Designing a minibinder for a glutamine amidotransferase

The target is a glutamine amidotransferase from Hyphomicrobiales, or possibly one domain of it: MTKLAIALTEFYADWEVALLMAEGRSSFGLDFTVASPGARPVKSMGGIRVVPEVAVERLDPQDHAGLVVCGGEIWQTDAAPDFGSTIRAFAEAGKLVAGICAGTLALARAGVLDEVTHTSNEAALLATSPAYRGQAFYRDQPAAVSDRMIITAPGTAPITFTAEIFRALGRGSREMEEYLALFGREHGAN

The starting binder has 65 residues: NEEIKNLKMQISELAGILSELQEEFFEAREEGDKEEAEEIKEEIADVGFDMGTLVIMLWAAKKNQ

Predicted starting complex, target first:
């Protein structure tokens, strides 16, 4: 069973990883390790109380296929945790590293966006990180971006974020594409 | 509120400049002009720094509203 680490923070945005986790586990042969800063319980933006399995700082890249950093407002505050060494360890091990919404700011702060194409909610968010040097590679687009096992998305793109992660993990198929397309139909995409 | 409006306008203007410079950067790389690409990359970094400063000011202004 391919296992992904999911890094959650206080007030994490429920919708951003919900499709990934639910469909990944139930339909696409994935399993998940839920982690938080210091292994502390967190409460989602929707009020769900989560007890993590492990601290983010204790995640071992050798035990996982990748790391996914969920977004949330904490990333834009003084209380933002520092996931830098964990994110770099996964990237250096050649594992998938994904960030969505303000979770992409965590990736920018870790220095893993500097030479790959990527996106976020907006370029301005990433510009707030003095460590970020990837401005030339930023793509302003509504869908997720995947480059060399680094996957980024705006918080409004959980569907393409999920699809890019499944594809990177060998779960790309006509069935996967058709199934995820159902979630986009309410917006009238043809 | 006037301060917030002005900050948003300035950030939007820099985002437009950044987008144009990014296109120029990739064109220079495609043409193999390494010196030009490096110069544009440095200009992009300067614009990025200015934009980040404005965004931090915007967050502070919103917090005081």

The site spans the target's Q76 and much of the stretch from D114 to R139, a mix of helices and loops. Every structure and binding outcome here is a computer prediction, with nothing measured. Each design makes swaps in the working design, the best binder so far.

The starting binder cannot be placed reliably on the target, so K41, in its second helix, has no assignable partners. What does K41R do? It is predicted to improve binding and becomes the working design. R41 forms a salt bridge with the target's E115 and hydrogen bonds to the backbone of D114 and R133. Arginine's branched tip probably engages more partners than lysine can.

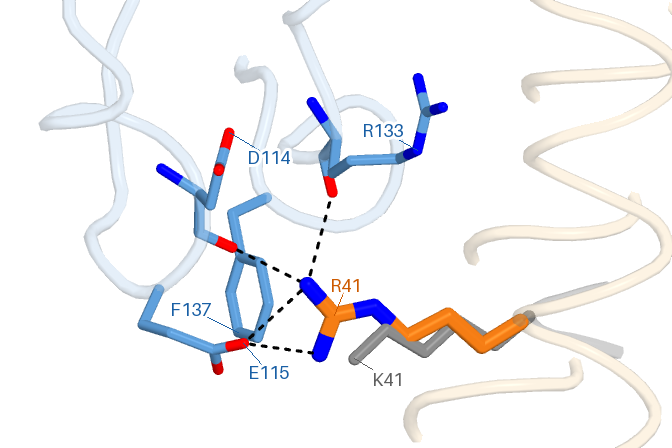
K41R, with the old side chain gray, the new one orange, and target residues D114, E115, R133 and F137 blue. Throughout, dashed lines are the polar contacts of just the one model drawn; only those that persist from model to model count as bonds in the text.

Farther along that helix, W59 rests on the target's Q76, L125 and T128. What happens with W59S? Predicted binding is about level, and the working design stands. Serine holds no steady contact, and binder I56 loses target T128, so these contacts seem to contribute little.

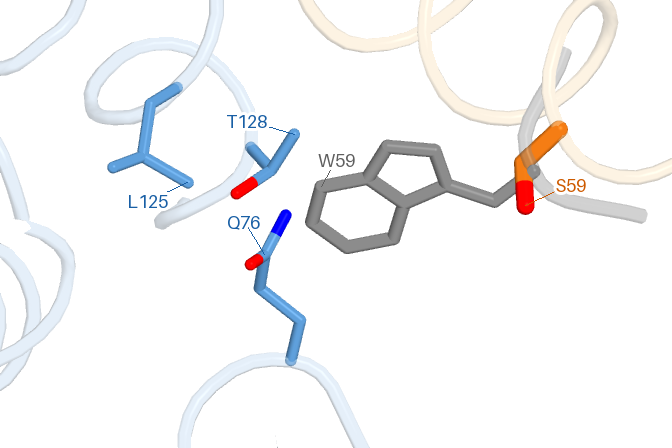
W59S beside target Q76, L125 and T128.

How about R41K+M51L+G52D, where R41 holds its polar network, M51 lies against target A124 and A127, and G52 grazes A127 and T128? This is a far poorer predicted binder, with no dependable placement. Undoing the arginine is a likely cause, though the other swaps may contribute.

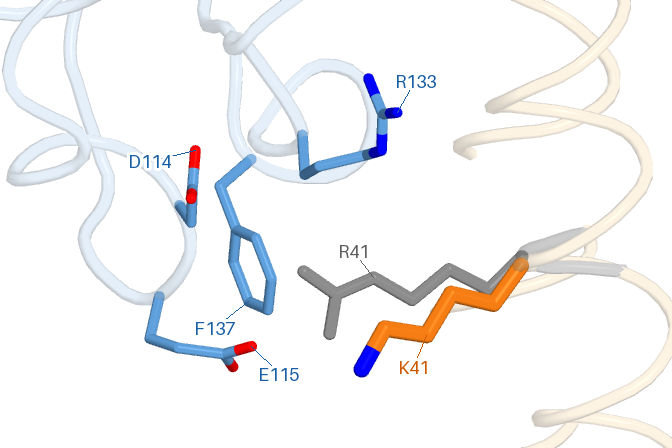
R41K laid onto the earlier pose, with target D114, E115, R133 and F137.

R29, in the binder's first helix, brushes target F137. What if it changes along with R41 and M51, in R29Q+R41W+M51Y? The design underperforms badly in silico and again cannot be placed. Tryptophan cannot make arginine's salt bridge, but the three effects are inseparable here.

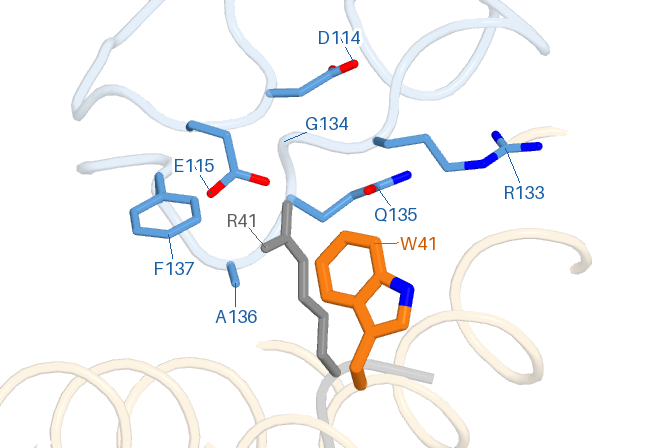
R41W laid onto the earlier pose, with target D114, E115 and R133 through F137.

Binder S19 has no steady partner, while V55 sits on target A124 and T128. What comes of S19K+V55T? It is predicted to bind far better, and both swaps carry forward. K19 forms a salt bridge with target D140, and T55 keeps valine's partners. Binder Q22 gains a hydrogen bond to the backbone of target Y138, and binder M51 reaches target A123. The new charge pair, threonine's polarity at much the same size, or both could be responsible.

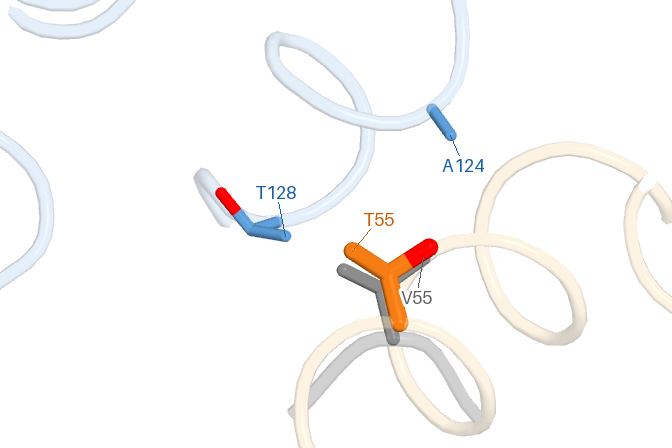
V55T beside target A124 and T128.

What would you expect of F26D+I44A, given that F26 leans on target F137 and I44 on Q135 and A136? Predicted binding hardly moves, so the pair is not adopted. D26 makes a salt bridge with target R139, A44 keeps isoleucine's partners, and binder R41 loses its hydrogen bond to target R133. Gains and losses may cancel.

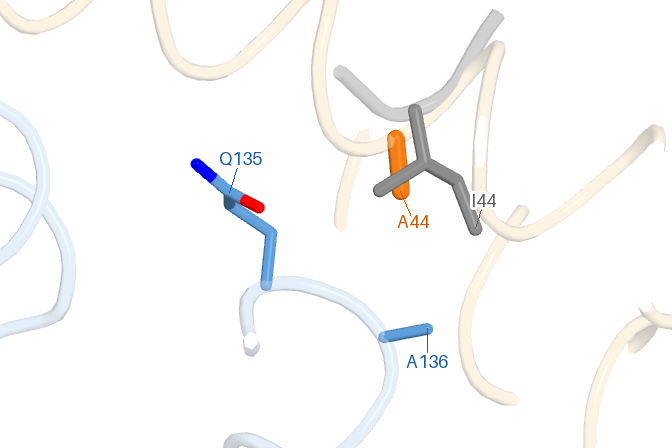
I44A beside target Q135 and A136.

Binder I11 skims target A124, T55 meets A124 and T128, and W59 covers Q76, L125 and T128. How does I11Y+T55S+W59Y fare? It is predicted to weaken binding greatly. Y11 presses on target A124 and hydrogen bonds to its backbone, but S55 only grazes E122 and A124, and Y59 has no lasting contact. Binder R29 loses target F137, and binder M51 loses A123 and A127. Thinner packing plausibly outweighs the new bond.

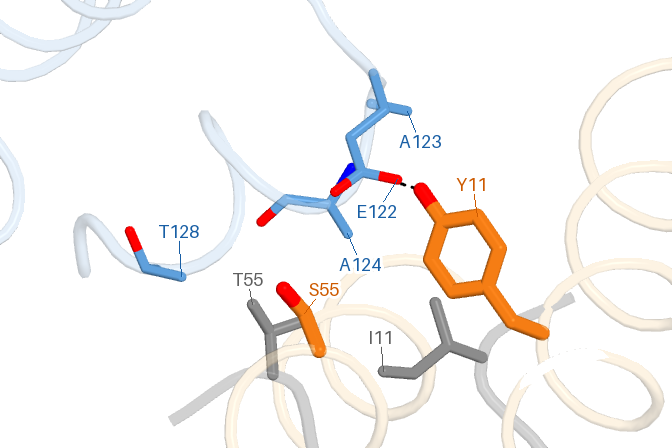
I11Y and T55S with target E122, A123, A124 and T128.

Binder A45 has no steady partner, while F26 and I44 still meet the target's Q135 to F137. What about F26D+I44A+A45I? It is a better predicted binder and becomes the working design. D26 pairs with target R139, A44 retains its contacts, and I45 settles against target R133 and Q135. Binder Q22, R41 and F49 gain packing on target Y138, A136 and R133 respectively, although binder R29 leaves F137 and R41 loses its bond to R133. Since the first two swaps were neutral together, A45I appears decisive in this setting, probably by filling space that alanine leaves empty.

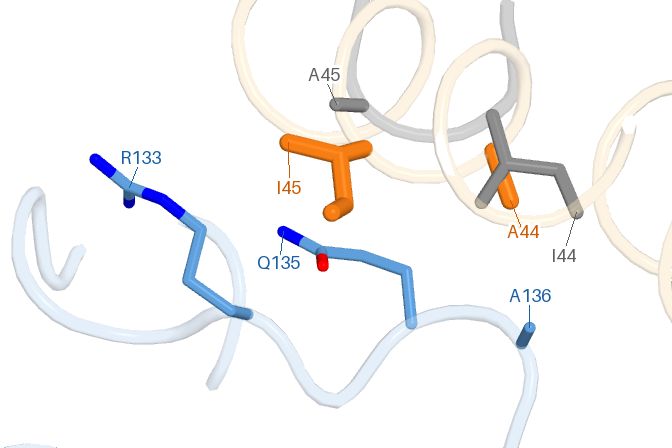
I44A and A45I with target R133, Q135 and A136.

Binder F25 lies on target A136 and F137, and I56 on T128. Where does F25L+I56F lead? It is predicted to impair binding severely. The binder shifts, neither new side chain holds a contact, and binder I45, T55 and W59 lose target Q135, A124 and Q76 respectively. Leucine may lack the reach, or phenylalanine may fit poorly in isoleucine's place.

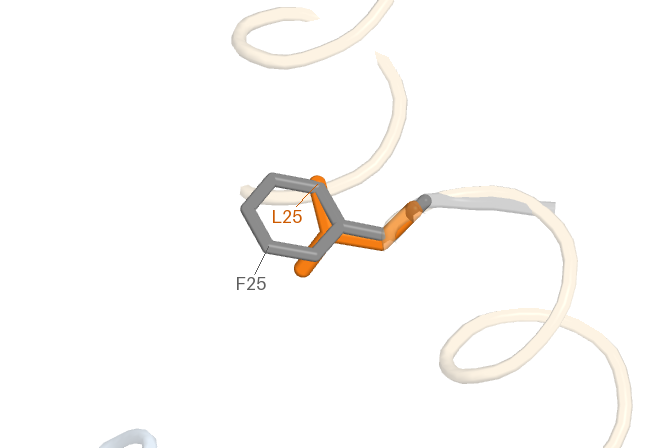
F25L, with the old binder laid onto the new pose and no target residue near enough to draw.

What of G52V+T55Y, where glycine just reaches target A127 and T128, and threonine rests on A124 and T128? This design is predicted to bind much worse. Yet V52 contacts target A124, A127 and T128, while Y55 meets E122 and A124 and hydrogen bonds to E122. Elsewhere contacts are traded: binder R41 regains its bond to target R133, for instance, while binder Q22 and M51 lose packing on Y138 and A123. The added bulk may disturb the helices' seating.

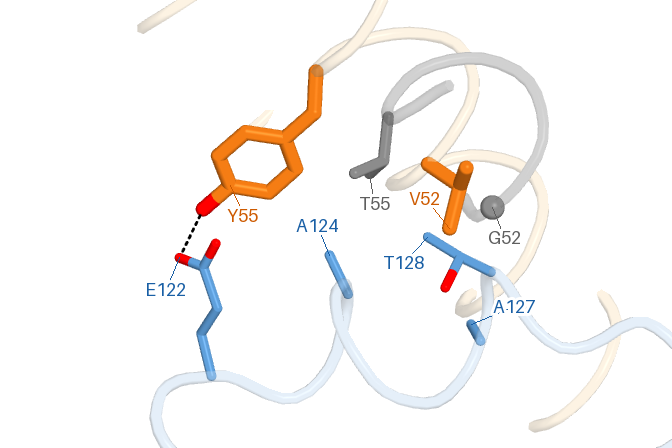
T55Y and G52V with target E122, A124, A127 and T128.

And T55F alone, at that same spot over target A124 and T128? It is a far poorer predicted binder. The ring touches target E122, A124, L125 and T128, but binder Q22, F49 and M51 lose packing on Y138, R133 and A127 respectively. A large side chain here seems to gain local contacts at the expense of the wider fit.

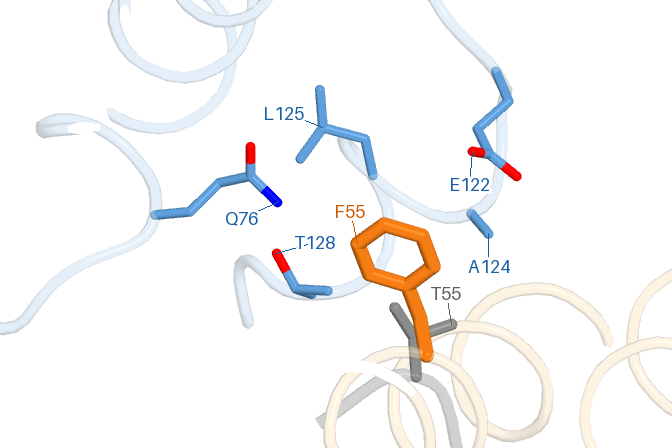
T55F among target Q76, E122, A124, L125 and T128.

In the binder's first helix, I11 lightly touches target A124, and F25 covers A136 and F137. What does I11D+F25L bring? It underperforms heavily in silico, with no reliable placement. F25L now appears in two large losses, which suggests that the ring matters, though neither isolates it.

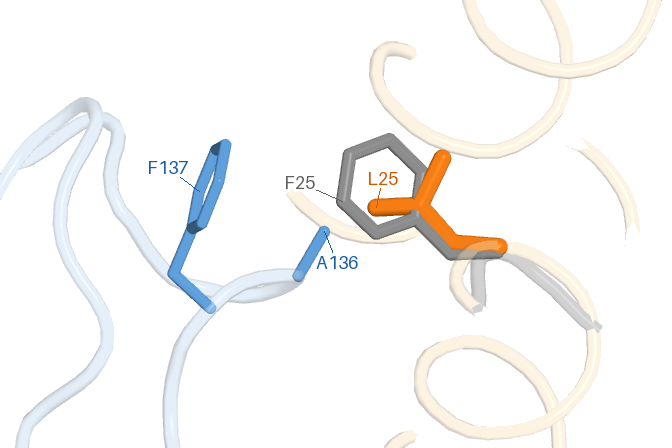
F25L laid onto the earlier pose, with target A136 and F137.

Binder G48 brushes target A127 and Q135, two turns from T55 on A124 and T128. How does G48L+T55L compare? It is predicted to bind far worse. The binder sits differently, with L48 on target E10 and L55 on E10, F11, E73 and I74. The leucines may be too large for the original close approach.

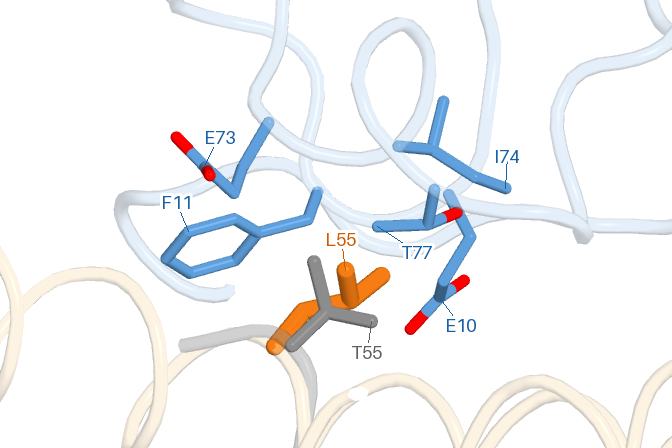
T55L, with the old binder laid onto the new pose, near target E10, F11, E73, I74 and T77.

Binder F49 rests against target R133. What does F49M change? Predicted binding stays about the same, and phenylalanine remains. Methionine only skims R133, suggesting that this contact is a minor one.

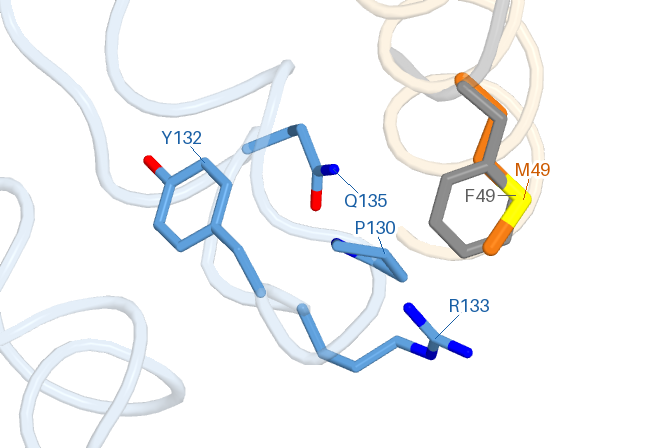
F49M with target P130, Y132, R133 and Q135.

What about K5R+W59M, pairing a lysine without steady contacts and the tryptophan on target Q76, L125 and T128? The pair is predicted to weaken binding. R5 finds no partner either, and M59 just grazes Q76. Since serine was tolerated at 59, the contacts do not explain this loss.

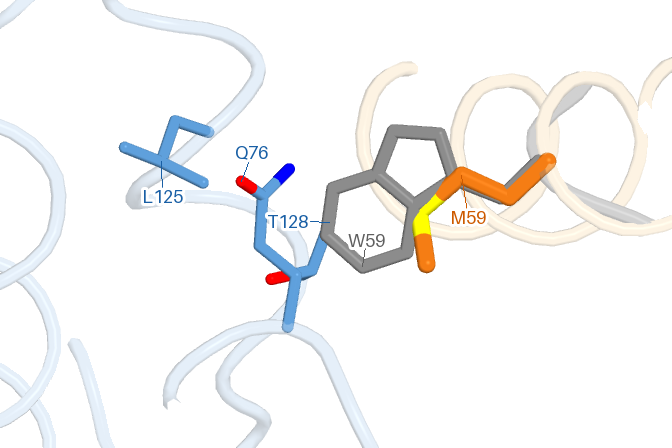
W59M beside target Q76, L125 and T128.

How does W59Q do, replacing the same ring over the same three target residues? It performs about equally in silico, and tryptophan stays. Glutamine makes only glancing contact with target Q76 and T128, again suggesting that the ring is dispensable.

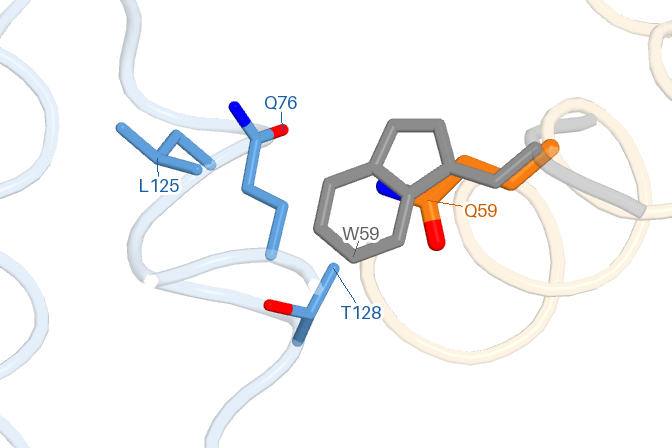
W59Q beside target Q76, L125 and T128.

Binder R41 bonds to target D114 and E115 and lies along A136 and F137, while T53 has no steady partner. What follows from R41N+T53K? It is a poorer predicted binder. The placement changes, with N41 against the target's P41 and binder K53 unengaged. Short, neutral asparagine probably cannot replace arginine's network, though T53K may contribute.

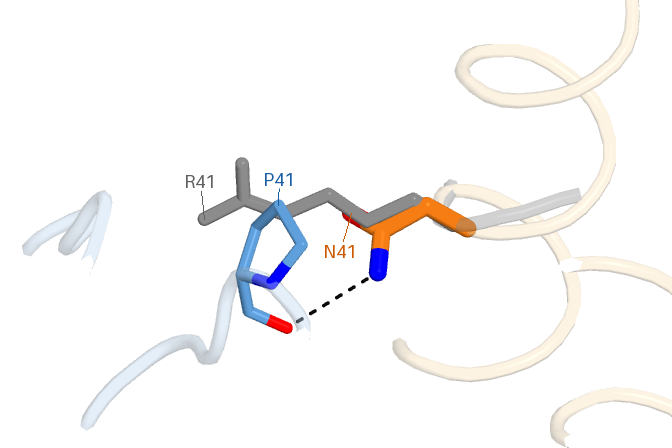
R41N, with the old binder laid onto the new pose, beside target P41.

The best design overall carries S19K+F26D+K41R+I44A+A45I+V55T, has a confidently modelled interface, and is predicted to bind far better than the start: NEEIKNLKMQISELAGILKELQEEFDEAREEGDKEEAEEIREEAIDVGFDMGTLTIMLWAAKKNQ

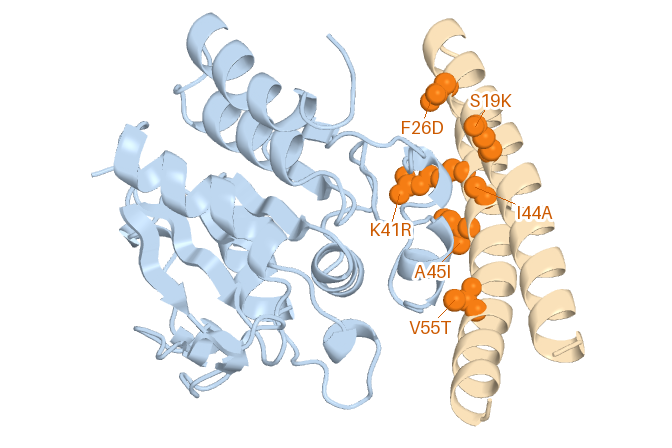
The final complex, with the target pale blue, the binder pale orange, and side chains that differ from the start as orange spheres.

So what does this target want from a binder? The predictions favor arginine at binder position 41, reaching the target's E115 and D114 backbone, and a hydrophobic side chain such as isoleucine at 45, against target R133 and Q135. In the first helix they favor keeping F25 on target A136 and F137, with Q22 hydrogen bonding to the backbone of Q135 and Y138. Binder K19 and T55 are favored as a pair, although the salt bridge from K19 is not among the final contacts.

Opposite the target's helix from A123 to T128, the predictions favor keeping binder M51, a compact threonine at 55 and, less certainly, the glycines at 48 and 52. Positions 26, 44, 49 and 59 tolerate some change. The swaps to avoid are those that remove R41 or put bulk at 55, even when the larger side chain touches more of the target.